# Designing a minibinder for a Bacteroidota lipocalin-like protein

The target is a lipocalin-like domain-containing protein from Bacteroidota.

Target sequence: MALLVLSLVACESDDPSENPVAIRDKYLGQWNVTENTGINHPQFYQVNIVAGDADDEIVIEGLYNEVNSKVVALVSGTQLSIPNQNSAGISYVGSGTANADYSQIALSFTANDGSGPDQIEAVLVP

Starting binder: NDEEDDAEITEEDLAELRRKLPEAYAYFMEEYRKGGGKGLSPEIMKLLRRQIRILRQKRRQEQQ

The two are predicted to dock like this:
């Protein structure tokens, strides 16, 4: 159907008004983490979020209170995806959601340092 | 140095905790309130001491 094809083109979200670098950059800076679940909860620490290599990438430095961890997350608006990856001997996978003004992130991830998966629900605030 | 990191918690340590990690400070104040003025449980005190040790270490790194 021609209408279906036109809908698919319009819905591909190649919307030029969404500048991926500008959105990604809303996450950058220092964030205070509270881990509300997991083996070590409650755990409190700071992370630094820096730009990744791609326009839609951030790097979360210090996640899981591990000073050497550098965890890549993919940005799509207020949504974050943490692909399965390893950093500093810990595996990570998860997702997150920022609020509308990018002043809070709810992060849900699994970390495994070799002693088994640790499911973390965390909140980040600047 | 480890000896300074393990020293007794001071009012200055608590003020720095409140400033840098207000969520942690709020957690420990709520736990103190739950204790009805009898102080923090040994388990929660251990968490507080760990938190202060990390703050002291980071403060020294920032001053270098």
């Amino acid at each position: 159907m021609a209408l279906l094809v036109l809908s698919l083109v319009a819905c591909e979200s190649d919307d030029p008004s969404e500048n991926p670098v500008a959105i990604r950059d809303k996450y950058l800076g220092q964030w205070n983490v509270t881990e509300n679940t997991g083996i070590n909860h409650p755990q409190f620490y700071q992370v630094n979020i820096v730009a990744g290599d791609a326009d839609d990438e951030i790097v979360i430095e210090g996640l899981y209170n591990e000073v050497n961890s550098k965890v890549v997350a993919l940005v799509s608006g207020t949504q974050l995806s943490i692909p399965n990856q390893n950093s500093a001997g810990i595996s990570y996978v998860g997702s997150g959601t920022a609020n509308a003004d990018y002043s809070q992130i709810a992060l849900s991830f699994t970390a495994n340092d070799g002693s088994g998966p640790d499911q973390i629900e965390a909140v980040l605030v600047p | 140095n480890d000896e300074e990191d393990d020293a007794e918690i001071t009012e200055e340590d608590l003020a720095e905790l409140r400033r840098k990690l207000p969520e942690a400070y709020a957690y420990f104040m709520e736990e103190y309130r739950k204790g009805g003025g009898k102080g923090l449980s040994p388990e929660i005190m251990k968490l507080l001491r760990r938190q202060i040790r990390i703050l002291r270490q980071k403060r020294r790194q920032e001053q270098q």

Every structure and every verdict on binding here comes from computation, not from experiment.

## Helix 4 and the surroundings of target F44

Problem: In the binder's helix 4, I54 only grazes target N65. What does the replacement I54T do?

Solution: It is predicted to improve binding and becomes the baseline, the best design so far. T54 has no lasting target contact. Binder E23 gains a hydrogen bond to target N32, while binder R50 loses one to target Q43. Threonine may suit these polar surroundings better.

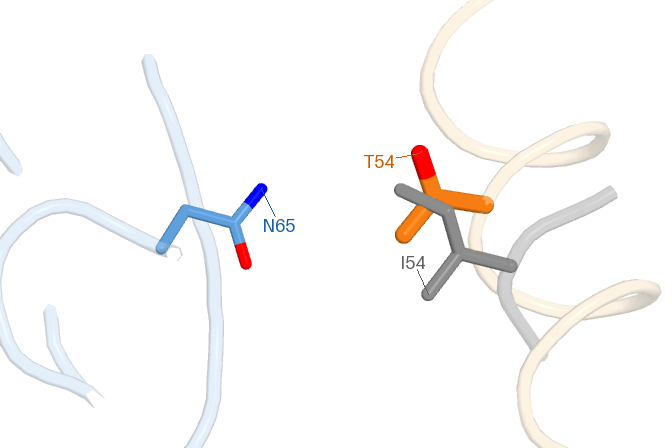
I54T near target N65, with the old side chain gray, the new one orange and target residues blue. In every panel, a dashed line is a polar contact in that particular model; a bond that most other predictions lack is treated as absent in the text.

Problem: Binder Y27, in helix 3, rests against target P42 and F44. How does Y27L fare?

Solution: Predicted affinity falls sharply, and the model cannot place the binder reliably. Leucine probably cannot match the broad contact that a flat ring offers proline and phenylalanine.

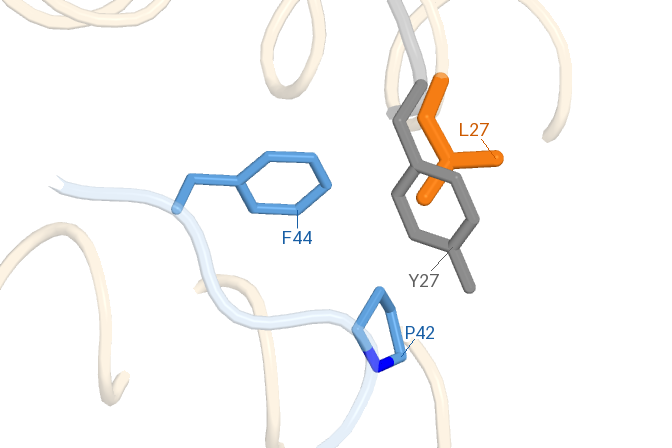
Y27L on the baseline's pose, with target P42 and F44.

Problem: Binder loop residue L21 touches target N32, F44, Y45 and Q46. What follows from L21Y?

Solution: The variant is far inferior by the score, with no dependable pose. Tyrosine may be too bulky for this space.

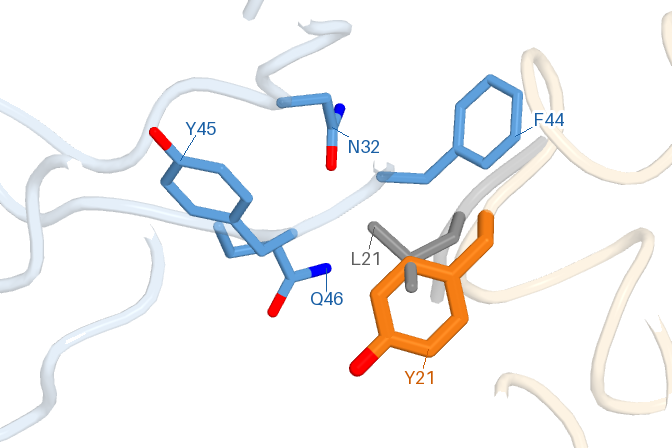
L21Y with target N32, F44, Y45 and Q46.

Problem: Binder L47, in helix 4, lies against target P42. What happens with L47A?

Solution: Binding is much less likely, by the model. A47 hardly reaches P42, and binder K20 and E23 lose their hydrogen bonds to target N32, though small contacts appear elsewhere. Alanine seemingly gives up packing without offering a polar group in return.

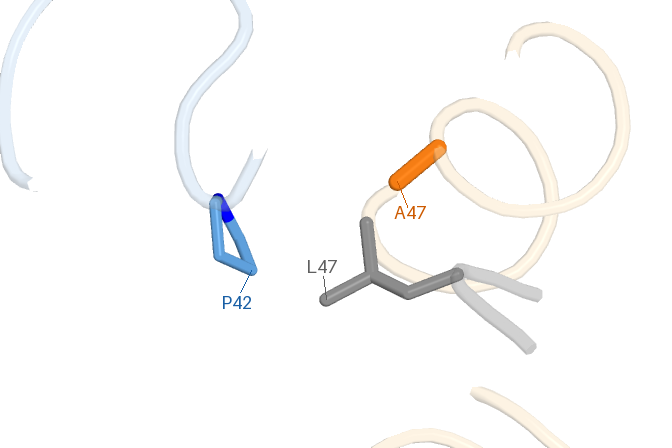
L47A beside target P42.

Problem: Binder Q51, in helix 4, touches target F44 and hydrogen-bonds to its backbone. What does Q51F do?

Solution: It is predicted to impair binding severely, leaving the pose uncertain. Phenylalanine's side chain cannot make that hydrogen bond, which is the likely cause.

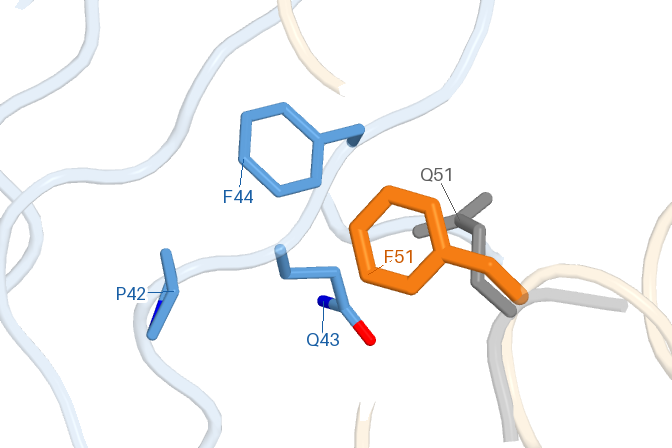
Q51F on the baseline's pose, with target P42, Q43 and F44.

Problem: The backbone of binder K20, in helix 2, hydrogen-bonds to target N32 and Q46, while binder Y27 and Q51 both meet target F44. How do K20Y, Y27L and Q51I fare together?

Solution: Predicted affinity drops steeply, and no reliable pose emerges. Y27L is already damaging alone, so the other replacements cannot be judged.

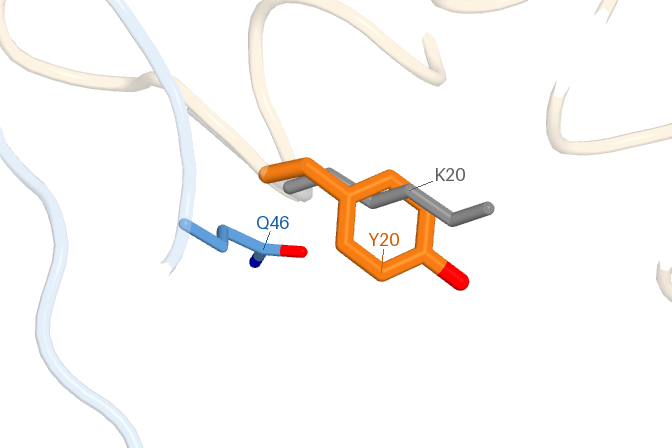
K20Y on the baseline's pose, with target Q46.

Problem: Binder A24, in helix 3, sits against target F44. What is the effect of A24L?

Solution: The variant is far less likely to bind, by the model, which finds no settled placement. Leucine probably crowds the space F44 occupies.

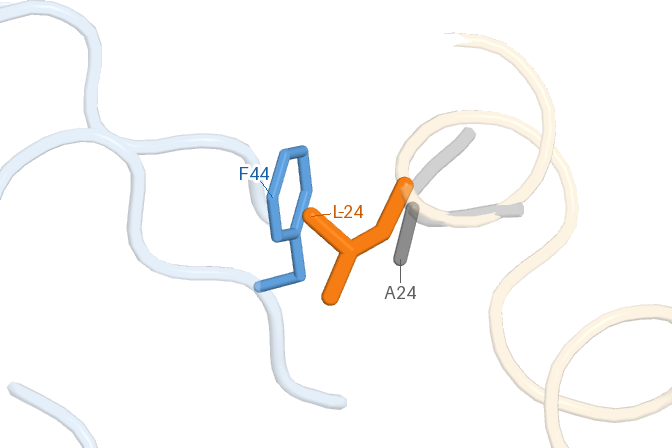
A24L on the baseline's pose, with target F44.

## Helix 4 at the target's loops, and binder position 8

Problem: Binder T54 has no stable target contact. What does this trial's replacement, T54Q, bring?

Solution: Predicted affinity rises, and Q54 enters the baseline. It hydrogen-bonds to target N65, suggesting that glutamine has both the reach and the polar tip for this loop.

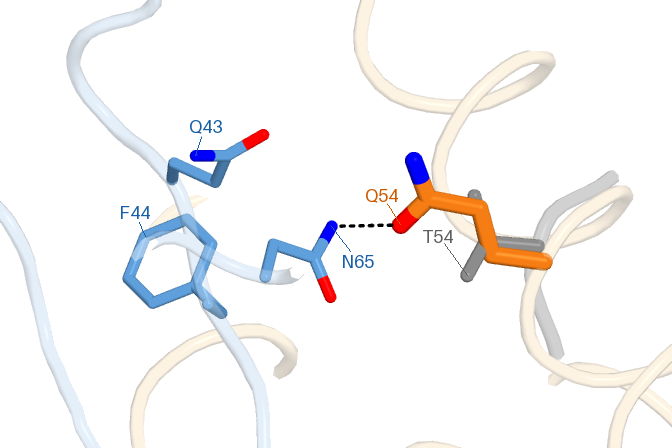
T54Q with target Q43, F44 and N65.

Problem: In helix 4, binder K46 has no steady partner, L47 touches target P42, and R50 hydrogen-bonds to the backbone of target N40. What do K46R, L47S and R50F do together?

Solution: The combination is superior by the score, and all three are carried forward. The pose shifts. R46 meets target I39, and F50 lies against target N40 and Q43. S47 hydrogen-bonds to Q43 and to the backbone of target N40 and P42. Binder F28 now reaches target F44, while binder K20 loses its backbone bonds. A closer fit to this loop may explain the gain, but no replacement can be credited alone.

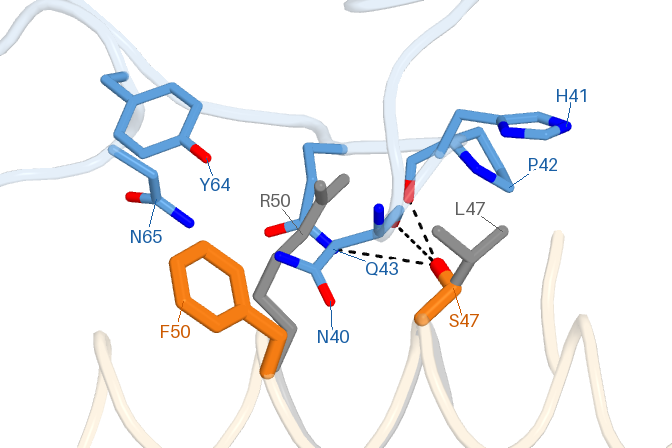
L47S and R50F with target N40, H41, P42 and Q43, the old binder overlaid on the new pose.

Problem: Binder E8 sits in a loop without any lasting target contact. What comes of E8P?

Solution: Predicted affinity is essentially unchanged, and the baseline keeps E8. Proline makes no steady contact either, presumably because this position lies away from the interface.

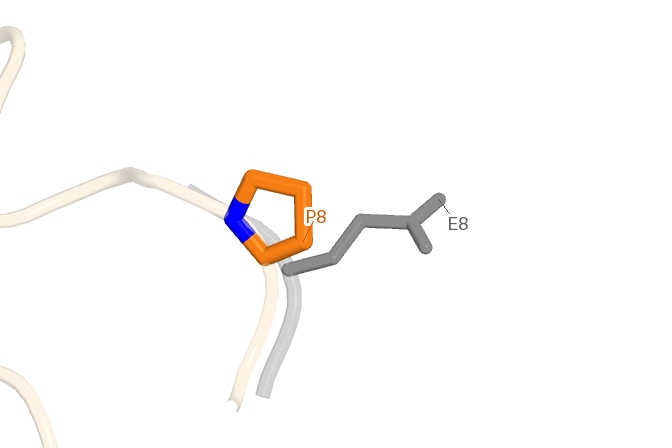
E8P, with no target residue near enough to draw.

## The contact faces of helices 3 and 4

Problem: Binder F50 lies against target N40 and Q43. How does F50L compare?

Solution: It is predicted to impair binding greatly. L50 touches the same residues, but binder R46 leaves target I39, and binder S47 and Q54 lose hydrogen bonds to the backbone of target N40 and N65, respectively. Packing gained elsewhere does not compensate. The ring may hold helix 4 where its neighbours can make those contacts.

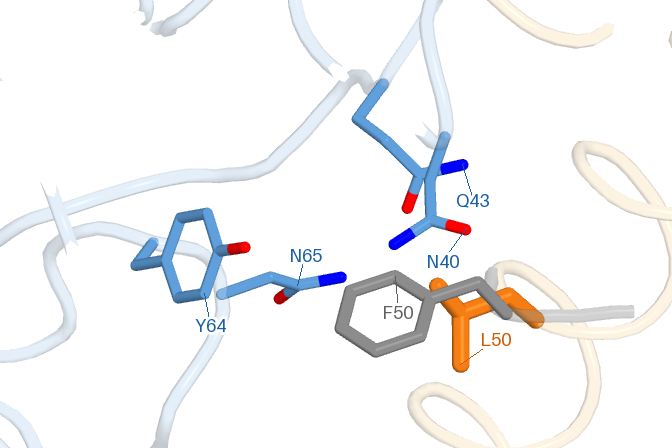
F50L with target N40, Q43, Y64 and N65.

Problem: Binder A24 still touches target F44 in the shifted pose. What does A24L do on this baseline?

Solution: Predicted affinity again plunges, with no trustworthy pose. Space beside F44 appears tight in both arrangements.

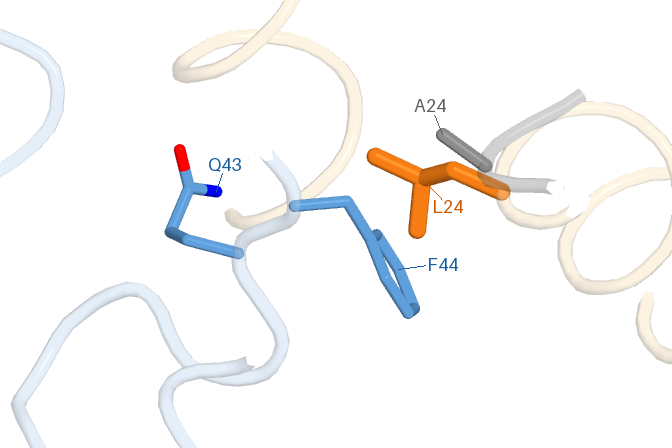
A24L on the baseline's pose, with target Q43 and F44.

Problem: In helix 4, binder L48 has no steady target contact, and Q54 hydrogen-bonds to the backbone of target N65. Binder Q61 touches target V67 and hydrogen-bonds to target N68. How do L48F, Q54N and Q61A fare?

Solution: The variant is inferior by the score. F48 finds no partner, while N54 and A61 keep their packing but lose the hydrogen bonds. Shorter side chains may be responsible, though the trial separates none of the effects.

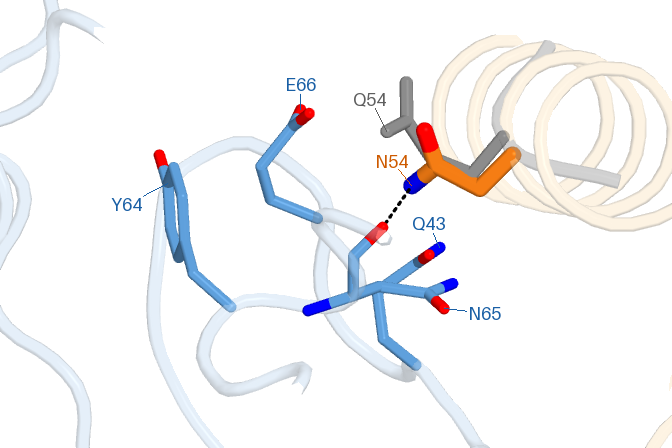
Q54N with target Q43, Y64, N65 and E66.

Problem: Binder Y27 still covers target P42 and F44. What happens with Y27M?

Solution: By the model, binding becomes far less likely. M27 touches both residues, but binder F28 loses contact with F44. Taken with Y27L, this suggests that the site needs a ring's shape as well as a nonpolar surface.

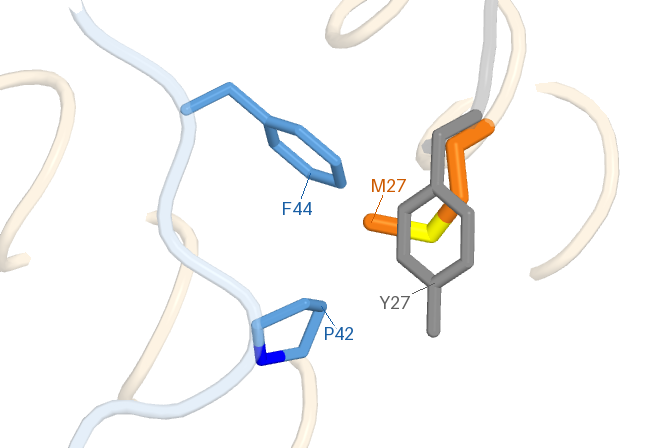
Y27M with target P42 and F44.

Problem: F50R returns the starting residue to binder position 50, where phenylalanine touches target N40 and Q43. What results?

Solution: Predicted affinity falls a long way, and the pose becomes uncertain. Arginine is tolerated earlier alongside K46 and L47, so the dependence on phenylalanine probably belongs to the shifted arrangement.

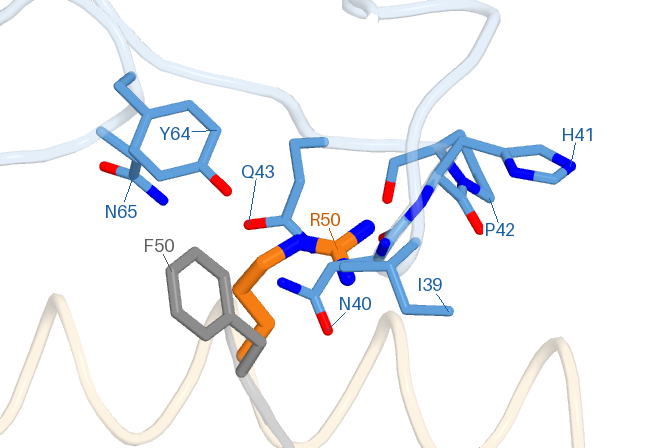
F50R on the baseline's pose, with target N40, Q43, Y64 and N65 among the residues drawn.

## Helix 4 between target N40 and E66

Problem: Binder Q57 just brushes target E66. What does Q57R do?

Solution: It is predicted to improve binding and joins the baseline. R57 forms a salt bridge with E66, so a long, positive side chain likely suits this acidic spot.

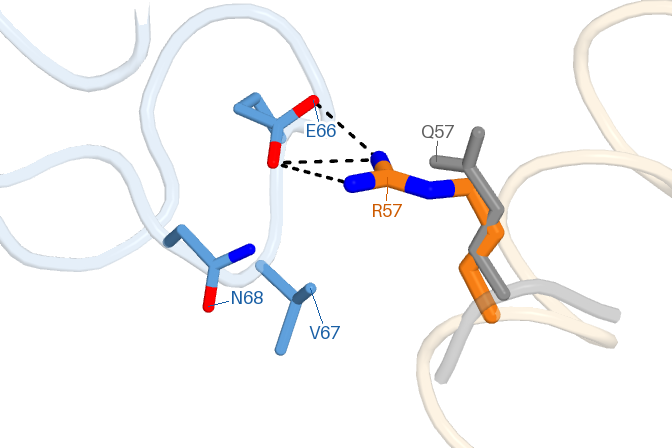
Q57R with target E66, V67 and N68.

Problem: Binder S47 hydrogen-bonds to target Q43 and the backbone of target N40 and P42. How does S47Q fare?

Solution: The variant is much inferior by the score and cannot be placed reliably. Glutamine is polar too, but probably too long now that the loop sits within serine's reach.

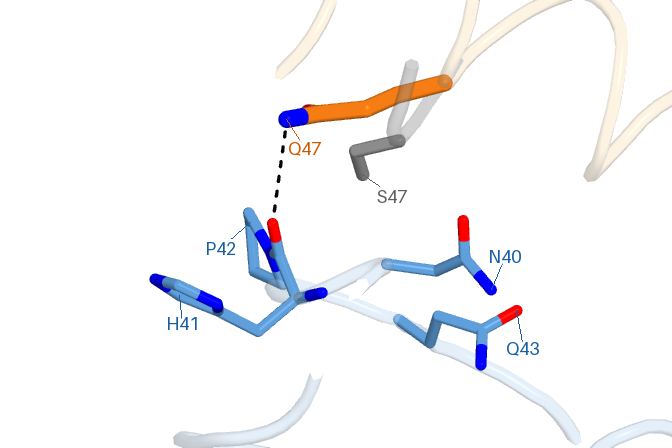
S47Q with target N40, H41, P42 and Q43.

Problem: Binder Q51 hydrogen-bonds to the backbone of target F44. What follows from Q51V?

Solution: It is predicted to impair binding heavily. V51 only skims target Q43, F44 and N65, and binder R46, S47 and F50 lose contacts with target I39 or N40. As Q51F also suggests, that hydrogen bond may anchor helix 4.

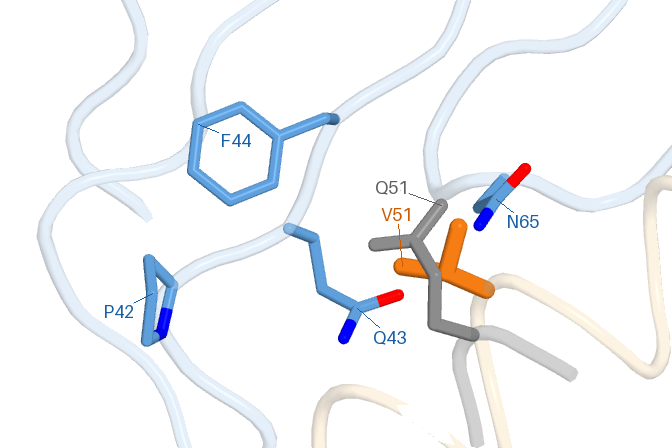
Q51V with target P42, Q43, F44 and N65.

## What this target wants from a binder

The best design is the baseline after Q57R, carrying K46R, L47S, R50F, I54Q and Q57R relative to the start. It is far superior to the starting binder by the score, and its interface is predicted with confidence.

Final binder: NDEEDDAEITEEDLAELRRKLPEAYAYFMEEYRKGGGKGLSPEIMRSLRFQIRQLRRKRRQEQQ

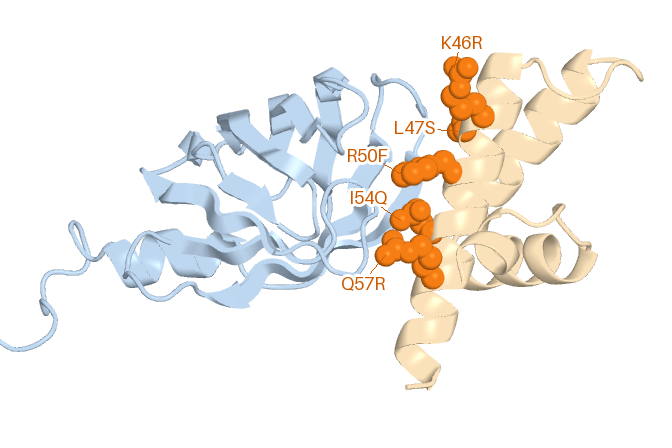
The final complex, with the target pale blue, the binder pale orange and side chains that differ from the start as orange spheres.

Around target P42 and F44, the predictions favor close packing by helix 3, with an aromatic ring at binder position 27 and a small residue at 24. Binder E23 and F28 also touch F44.

Along target I39 to F44, they favor a small hydrogen-bonding serine at binder position 47, phenylalanine at 50, and glutamine at 51 to reach the target's backbone. Binder R46 adds contact with I39, though it is never tested alone.

At target N65 to N68, they favor long polar side chains: glutamine at binder position 54 for N65, and arginine at 57 for E66. Binder K58 and Q61 extend this contact to V67 and N68, without being individually tested.

The predictions argue against added bulk at binder position 24, leucine or methionine at 27, nonpolar residues at 51 and, in the earlier pose, tyrosine at 21 or alanine at 47. In the final pose, they also disfavor lengthening S47 or giving up the ring of F50.